User: The target is UPF0235 protein JD78_03286, from Actinomycetes.

Target sequence: MRITIRVRPGAGRTAVGGEHDGALLVRVSARAVDGKATEAALAAVAGAFGVRRSAVTLVTGATSRTKVVEVDGGTDALLGDLLGR

Starting nanobody: QVQLVESGGGMVQPGGSLRLSCAASGFTFEHYFMSWVRRAPGKGPEWVSVISLWGNRTSYADSVEGRFTISRDNAKNTLYLQMNSLKPEDTALYYCAREVNSKPYEYDYWGQGTQVTVSS

The predicted pose of the binder on its target:
């Protein structure tokens, strides 16, 4: 399934949940200037959906805080639960 | 350098319990699916259980389901296996194994193992 995420780098703790303008909020501790924030965000999405890291791929938004990702094994029920947090 | 160190094995009578631990170091532990694999005397490796990155999904071999519980503590970089209702056929060397991220049920690192012996 494809989902839109909003990445917040430089957070104190990694967390996935809540919504901003229809996008799933993804907080990561990696800083944006480090170049590692995207990888941390994809791994966090994998963790939250309970899928392997290779099941989450970036579709668009390599340099944007708003990204589209493909989540193999994601479900609408699980996405809805995460969005409601 | 990646290290996995298993502990908690021992001798126990049938029906008994043991808790195995695996201390992980040298990698970002929470970015990997982790498994327990066992090797009984004279047999090849047998997959026992797997746990997802954040512990929100688990799976078990049919032979252990309902008796064994896999868990992890990502803050402590530690994997666990709670083994209840142990049977003689559970006797084996138990390994903690790191799964290759792109290849389910393929492992690139494991430890020396911890021996579990279930005998009267």
């Amino acid at each position: 399934m494809r989902i839109t995420i909003r990445v917040r780098p430089g957070a104190g703790r990694t967390a996935v949940g809540g919504e901003h303008d229809g996008a799933l909020l993804v907080r990561v501790s990696a800083r944006a200037v480090d170049g590692k924030a995207t990888e941390a965000a994809l791994a966090a999405v994998a963790g939250a959906f309970g899928v392997r890291r290779s099941a989450v791929t970036l579709v668009t938004g390599a340099t944007s805080r708003t990204k589209v990702v493909e989540v193999d094994g994601g479900t609408d029920a699980l996405l809805g639960d995460l969005l409601g947090r | 350098q990646v290290q996995l160190v298993e502990s908690g094995g021992g001798m126990v009578q049938p029906g008994g319990s043991l808790r195995l631990s695996c201390a992980a170091s040298g990698f970002t532990f929470e970015h990997y699916f982790m498994s327990w694999v066992r090797r009984a005397p004279g047999k090849g490796p047998e997959w026992v259980s797997v746990i997802s990155l954040w512990g929100n999904r688990t799976s078990y071999a049919d032979s252990v389901e309902g008796r064994f519980t896999i868990s992890r503590d990502n803050a402590k970089n530690t994997l666990y296996l709670q083994m209840n209702s142990l049977k003689p056929e559970d006797t084996a060397l138990y390994y903690c194994a790191r799964e290759v991220n792109s290849k389910p049920y393929e492992y690139d690192y494991w430890g020396q193992g911890t021996q579990v012996t279930v005998s009267s």

All structures and binding outcomes here are computed predictions, not measurements.

With each chain numbered sequentially, the first trial is F33Q in the nanobody's CDR1. What happens?

Expert: The modelled interaction gets much weaker. F33 rests against target V51 and R52, whereas the glutamine variant cannot be placed reliably. A flexible polar side chain probably replaces that flat ring surface poorly.

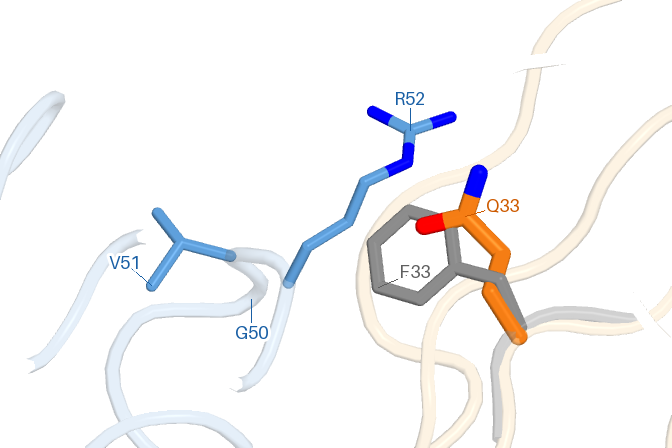
F33Q overlaid on the earlier pose near target G50, V51 and R52, with the old side chain gray, the new one orange and target residues blue. Throughout, dashed lines are the polar contacts of just the one model drawn; some don't hold up in repeat predictions, and the text doesn't count them.

User: What about R57W, in CDR2?

Expert: It scores far below the starting design in the prediction. R57 lies against target G50, in a loop. Tryptophan yields no dependable pose, perhaps because its rigid rings cannot follow arginine's path.

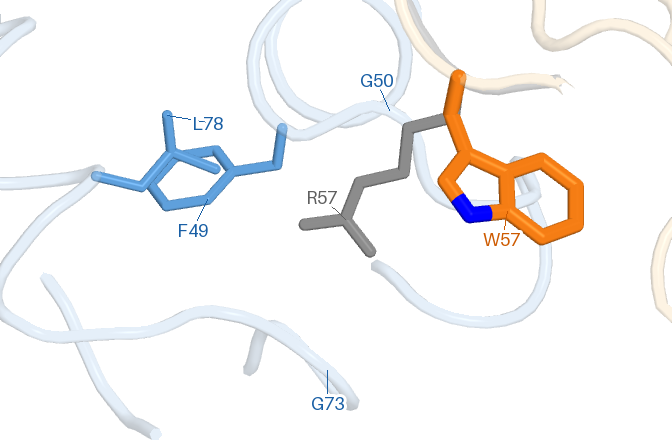
R57W overlaid on the earlier pose, near target F49, G50, G73 and L78.

User: And R57I?

Expert: This also falls far behind in the prediction. The binding geometry becomes uncertain, suggesting that hydrophobicity alone does not reproduce arginine's contact with target G50.

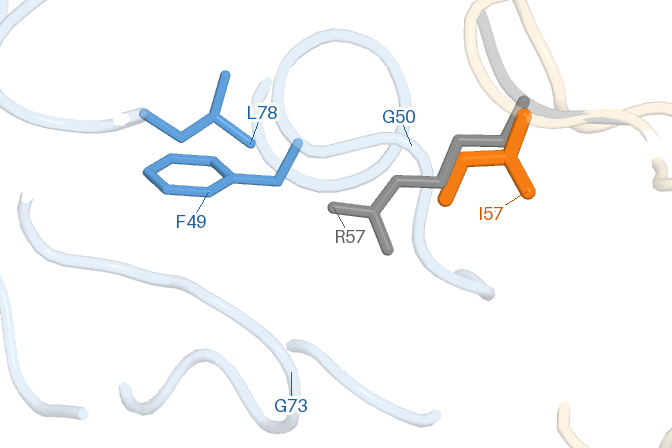
R57I overlaid on the earlier pose, beside target F49 and G50.

User: How do F33E and R57N fare together?

Expert: Predicted binding weakens. Both the ring against target V51 and R52 and the arginine against target G50 are replaced, and no clear pose emerges. The contacts do not explain why the drop is smaller than with the earlier single substitutions.

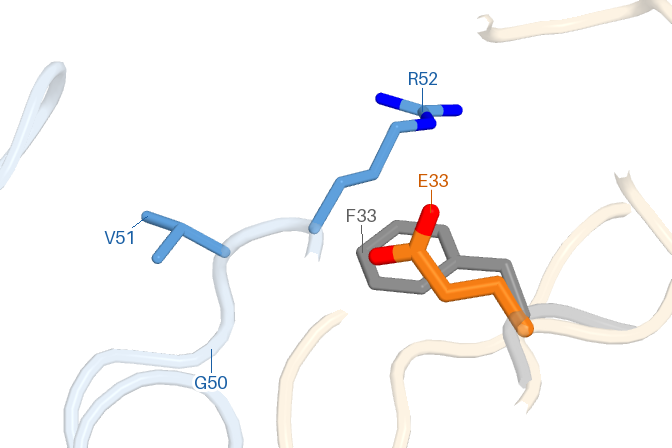
F33E overlaid on the earlier pose, near target G50, V51 and R52.

User: Next is L53I in CDR2 with E99W in CDR3.

Expert: The pair comes out far behind in the prediction. L53 touches target helix residues A46 and G47, and E99 forms a salt bridge with target R52. The new contacts are uncertain. Tryptophan cannot supply that charge pairing, but isoleucine's branching near the backbone could also contribute.

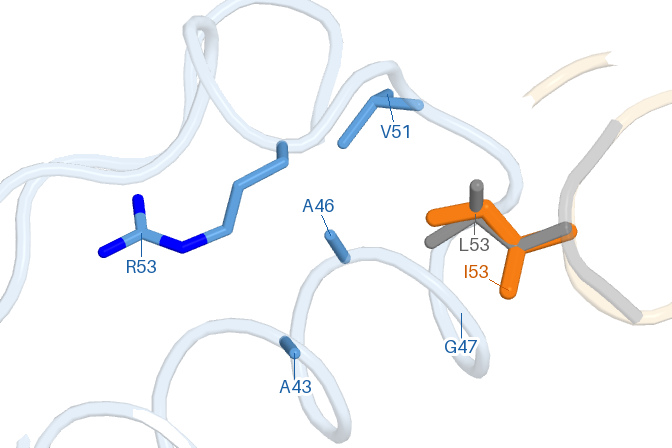
L53I overlaid on the earlier pose, near target A43, A46 and G47.

User: What does N56A do in CDR2?

Expert: It greatly weakens the modelled interaction. N56 hydrogen-bonds to the target backbone at G47 and A48. Alanine's methyl group cannot make such bonds, a likely reason the variant has no convincing placement.

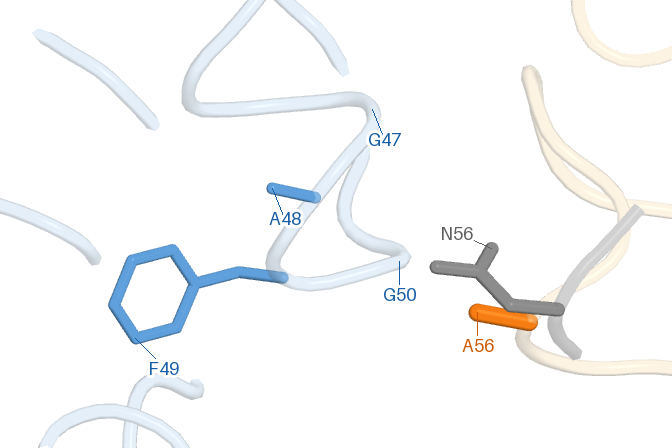
N56A beside target G47, A48, F49 and G50.

User: And L53F with N101T in CDR3?

Expert: That variant scores below the start in the prediction. Originally L53 meets target A46 and G47, and the backbone of N101 hydrogen-bonds to target S54. Phenylalanine may crowd the helix, but with two substitutions and an unreliable pose, the cause stays open.

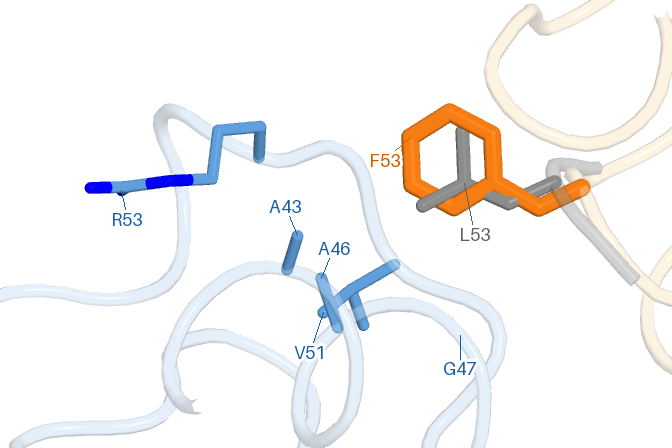
L53F near target A43, A46 and G47.

User: What comes of F33Y with N56L?

Expert: Predicted binding drops sharply, leaving no trustworthy pose. Tyrosine retains a ring like the one facing target V51 and R52, while leucine lacks the amide that bonds to target G47 and A48. Given N56A, losing the amide may be enough, so tyrosine cannot be judged separately.

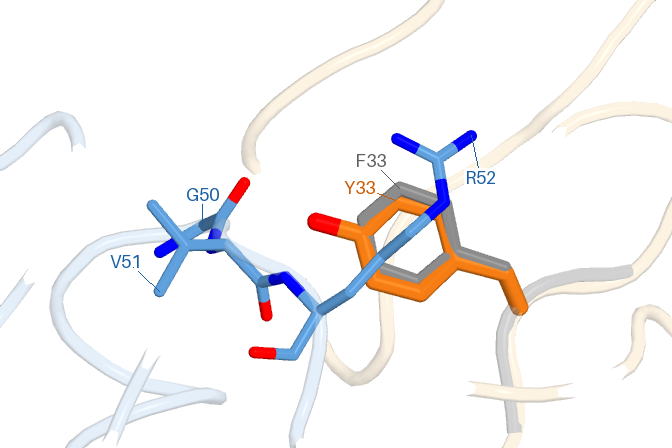
F33Y overlaid on the earlier pose, near target G50, V51 and R52.

User: How about F33W with N101D?

Expert: The modelled interaction gets stronger, and this becomes the working design. W33 keeps the contacts with target V51 and R52 and adds a hydrogen bond to the V51 backbone, which an indole NH can donate and phenylalanine's ring cannot. D101 rests against target S54, where N101 made a backbone hydrogen bond, and its negative charge may suit the nearby target arginines. Nanobody S52 loses contact with target G50. Neither substitution can take the credit alone.

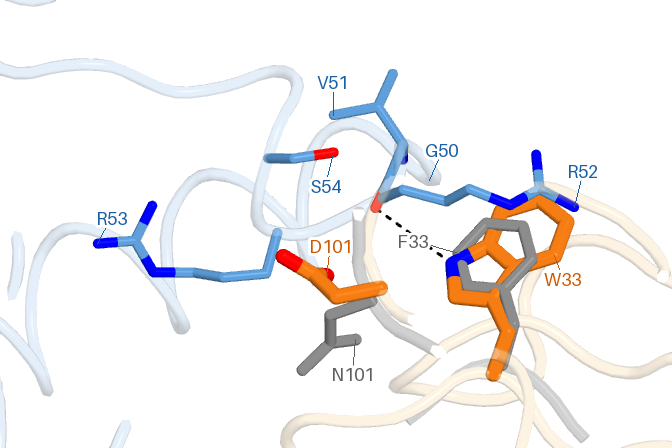
F33W and N101D with target V51, R52, R53 and S54.

User: From that design, what do W54F in CDR2 and D101I give?

Expert: A far weaker predicted interaction. W54 spans target T14, A44, G47 and A48, and D101 touches target S54. The variant's placement is unresolved. A smaller ring may cover that patch less fully, while isoleucine removes a charge beside a polar stretch.

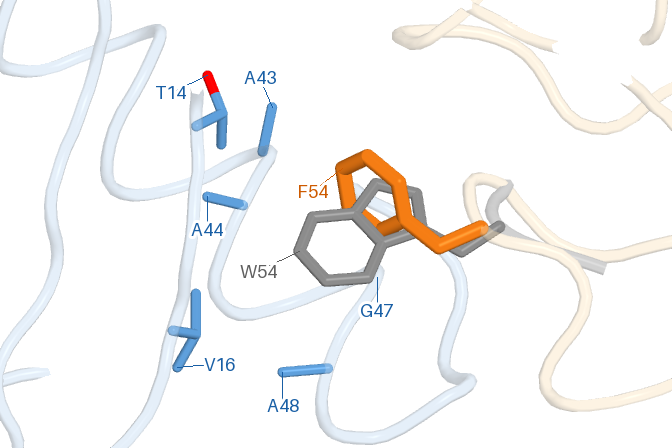
W54F near target T14, V16, A44, G47 and A48.

User: And N56H with D101T?

Expert: They land far below the working design in the prediction. Both new side chains can hydrogen-bond, but no reliable pose shows them taking over from N56 at the target backbone or D101 at target S54. Polarity alone seems insufficient at one or both positions.

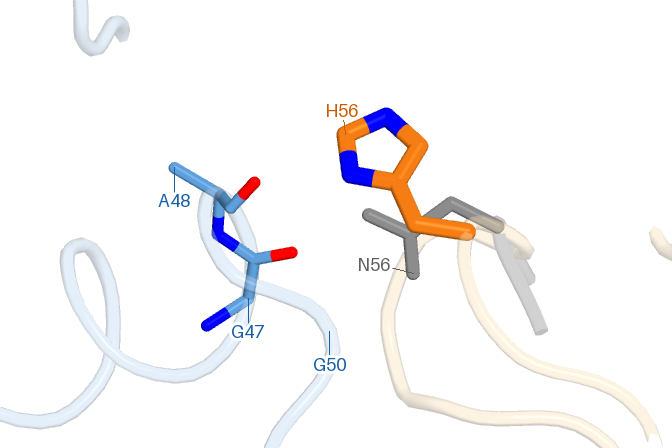
N56H beside target G47, A48 and G50.

User: What happens with W54H and D101W?

Expert: Computed binding is much weaker, and the new contacts cannot be assigned. Histidine offers less nonpolar surface than W54 lays over target A44, G47 and A48, and tryptophan may be too bulky for the place D101 holds by target S54.

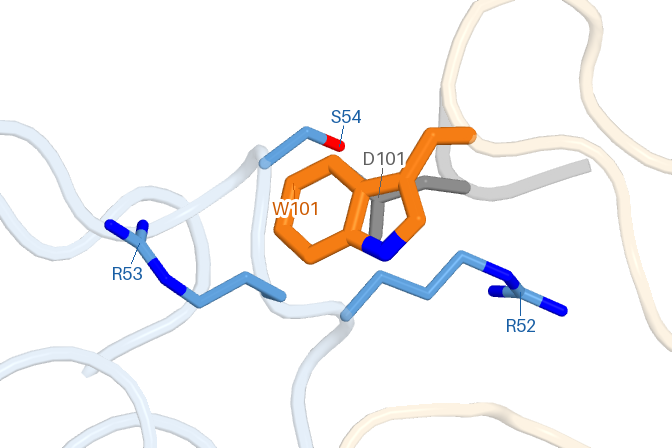
D101W overlaid on the earlier pose, near target R52, R53 and S54.

User: The next trial combines L53Q with P104F in CDR3.

Expert: It comes out behind in the prediction. Q53 keeps leucine's contact with target G47, loses A46 and hydrogen-bonds to the V51 backbone. F104 touches target R52, as proline does. Meanwhile W33 loses its own bond to target V51, and D101 leaves target S54. The new hydrogen bond therefore looks like a trade made at some cost in packing.

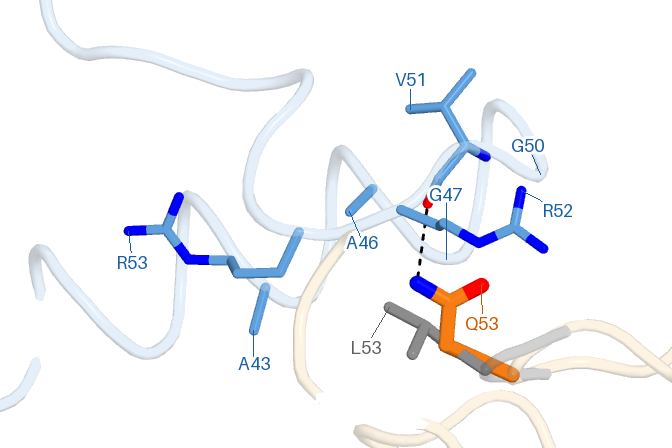
L53Q near target A46, G47 and V51.

User: Where does W33D with W54Y land?

Expert: It scores far below the working design in the prediction. W33 lies against target V51 and R52 and bonds to the V51 backbone, while W54 covers the target helix around G47. With both tryptophans gone, the nanobody has no well-defined position on the target. Aspartate offers neither a ring nor an NH donor in its side chain, and tyrosine, like phenylalanine and histidine, may be too small to stand in for W54. Either substitution could account for the drop.

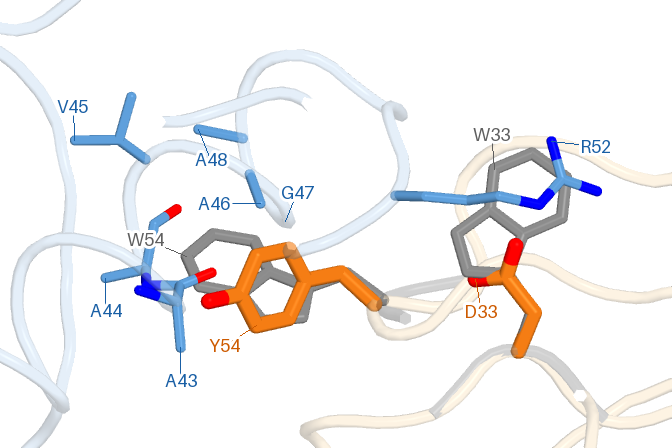
W54Y and W33D overlaid on the earlier pose, near target A44, G47, A48 and R52.

User: What about H31W in CDR1 with L53N?

Expert: The modelled interaction gets weaker. In the working design H31 touches target E39 and A43, and W31 adds target A40. N53 exchanges leucine's packing against target A46 and G47 for a hydrogen bond to the A43 backbone. E99 gains packing against target R52, while D101 loses target S54. Leucine's loss may outweigh the gains, though the substitutions are not separated.

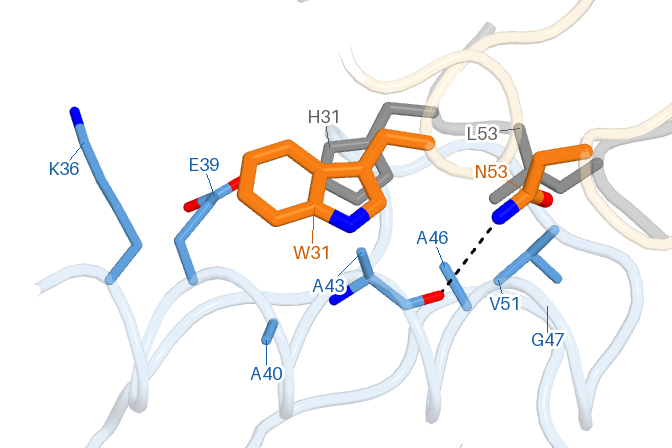
H31W and L53N with target E39, A40, A43, A46 and G47.

User: And H31Y?

Expert: It comes out ahead in the prediction, so Y31 joins W33 and D101 in the working design. Tyrosine touches the same target helix residues as histidine, E39 and A43, so the contacts alone do not explain the gain. Its larger ring may sit more snugly on that surface. As the only substitution in this trial, it does earn the credit.

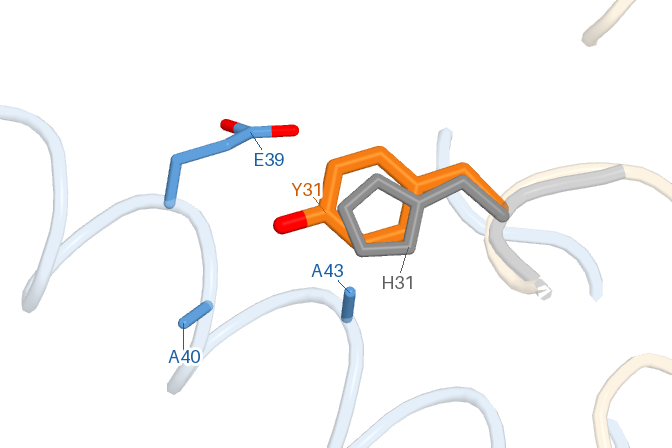
H31Y beside target E39, A40 and A43.

User: What do V100K and D101N, both in CDR3, do to that design?

Expert: They weaken the modelled interaction, and neither is kept. Position 100 makes no consistent contact with the target as either valine or lysine. In the working design D101 both touches target S54 and hydrogen-bonds to its backbone, whereas N101 only bonds to S54 through its own backbone. Nanobody R57 also loses a hydrogen bond to the backbone of target G50. This fits a preference for negative charge near target R52 and R53, but the added lysine could also be responsible.

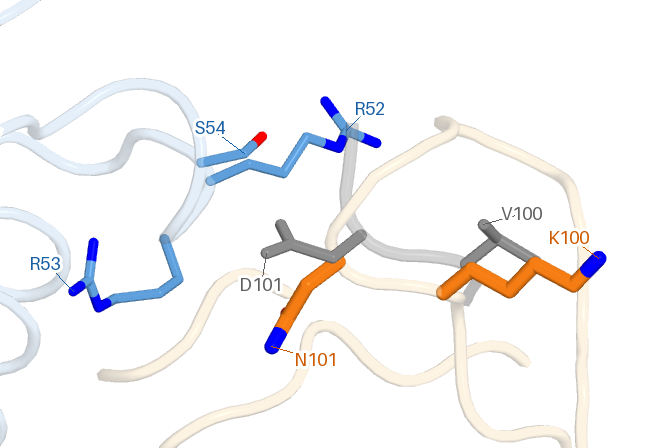
D101N and V100K near target R52, R53 and S54.

User: Which design is best overall, and what does this target want from a binder?

Expert: The best carries H31Y, F33W and N101D. It scores far above the start in the prediction, and its modelled interface is moderately confident.

Final nanobody: QVQLVESGGGMVQPGGSLRLSCAASGFTFEYYWMSWVRRAPGKGPEWVSVISLWGNRTSYADSVEGRFTISRDNAKNTLYLQMNSLKPEDTALYYCAREVDSKPYEYDYWGQGTQVTVSS

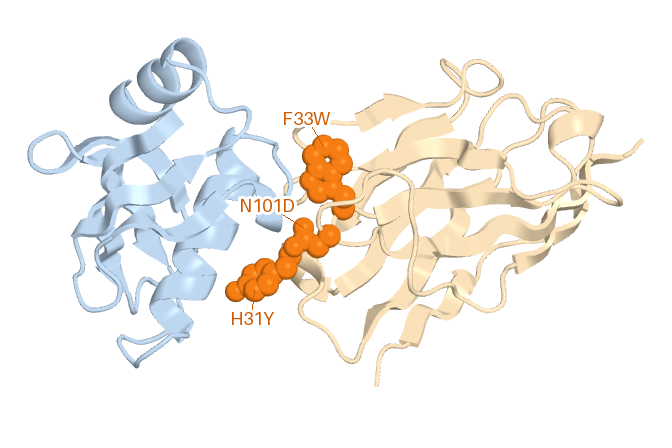
The whole final complex, with the target pale blue, the nanobody pale orange and the side chains that differ from the start as orange spheres.

The predictions favor aromatic and nonpolar side chains along the target's alanine-rich helix: tyrosine at nanobody position 31 against target E39 and A43, leucine at 53 against target A46 and G47, and tryptophan at 54 over target A44, G47 and A48, reaching to T14 and V16.

Where that helix ends and turns into a loop, they favor side chains that hydrogen-bond to the target backbone: asparagine at 56 to G47, arginine at 57 to G50, and tryptophan at 33 to V51, with its rings also resting on V51 and R52. In CDR3 they favor acidic residues, with E99 pairing with target R52 and D101 meeting target S54, while P104 adds packing against R52.

The substitutions they disfavor most clearly are those tried alone: glutamine at 33, alanine at 56, and tryptophan or isoleucine at 57. Variants that replace L53, shrink W54 or remove the charge at 99 or 101 also fall behind in the prediction, though each carries a second substitution, so those preferences are less certain.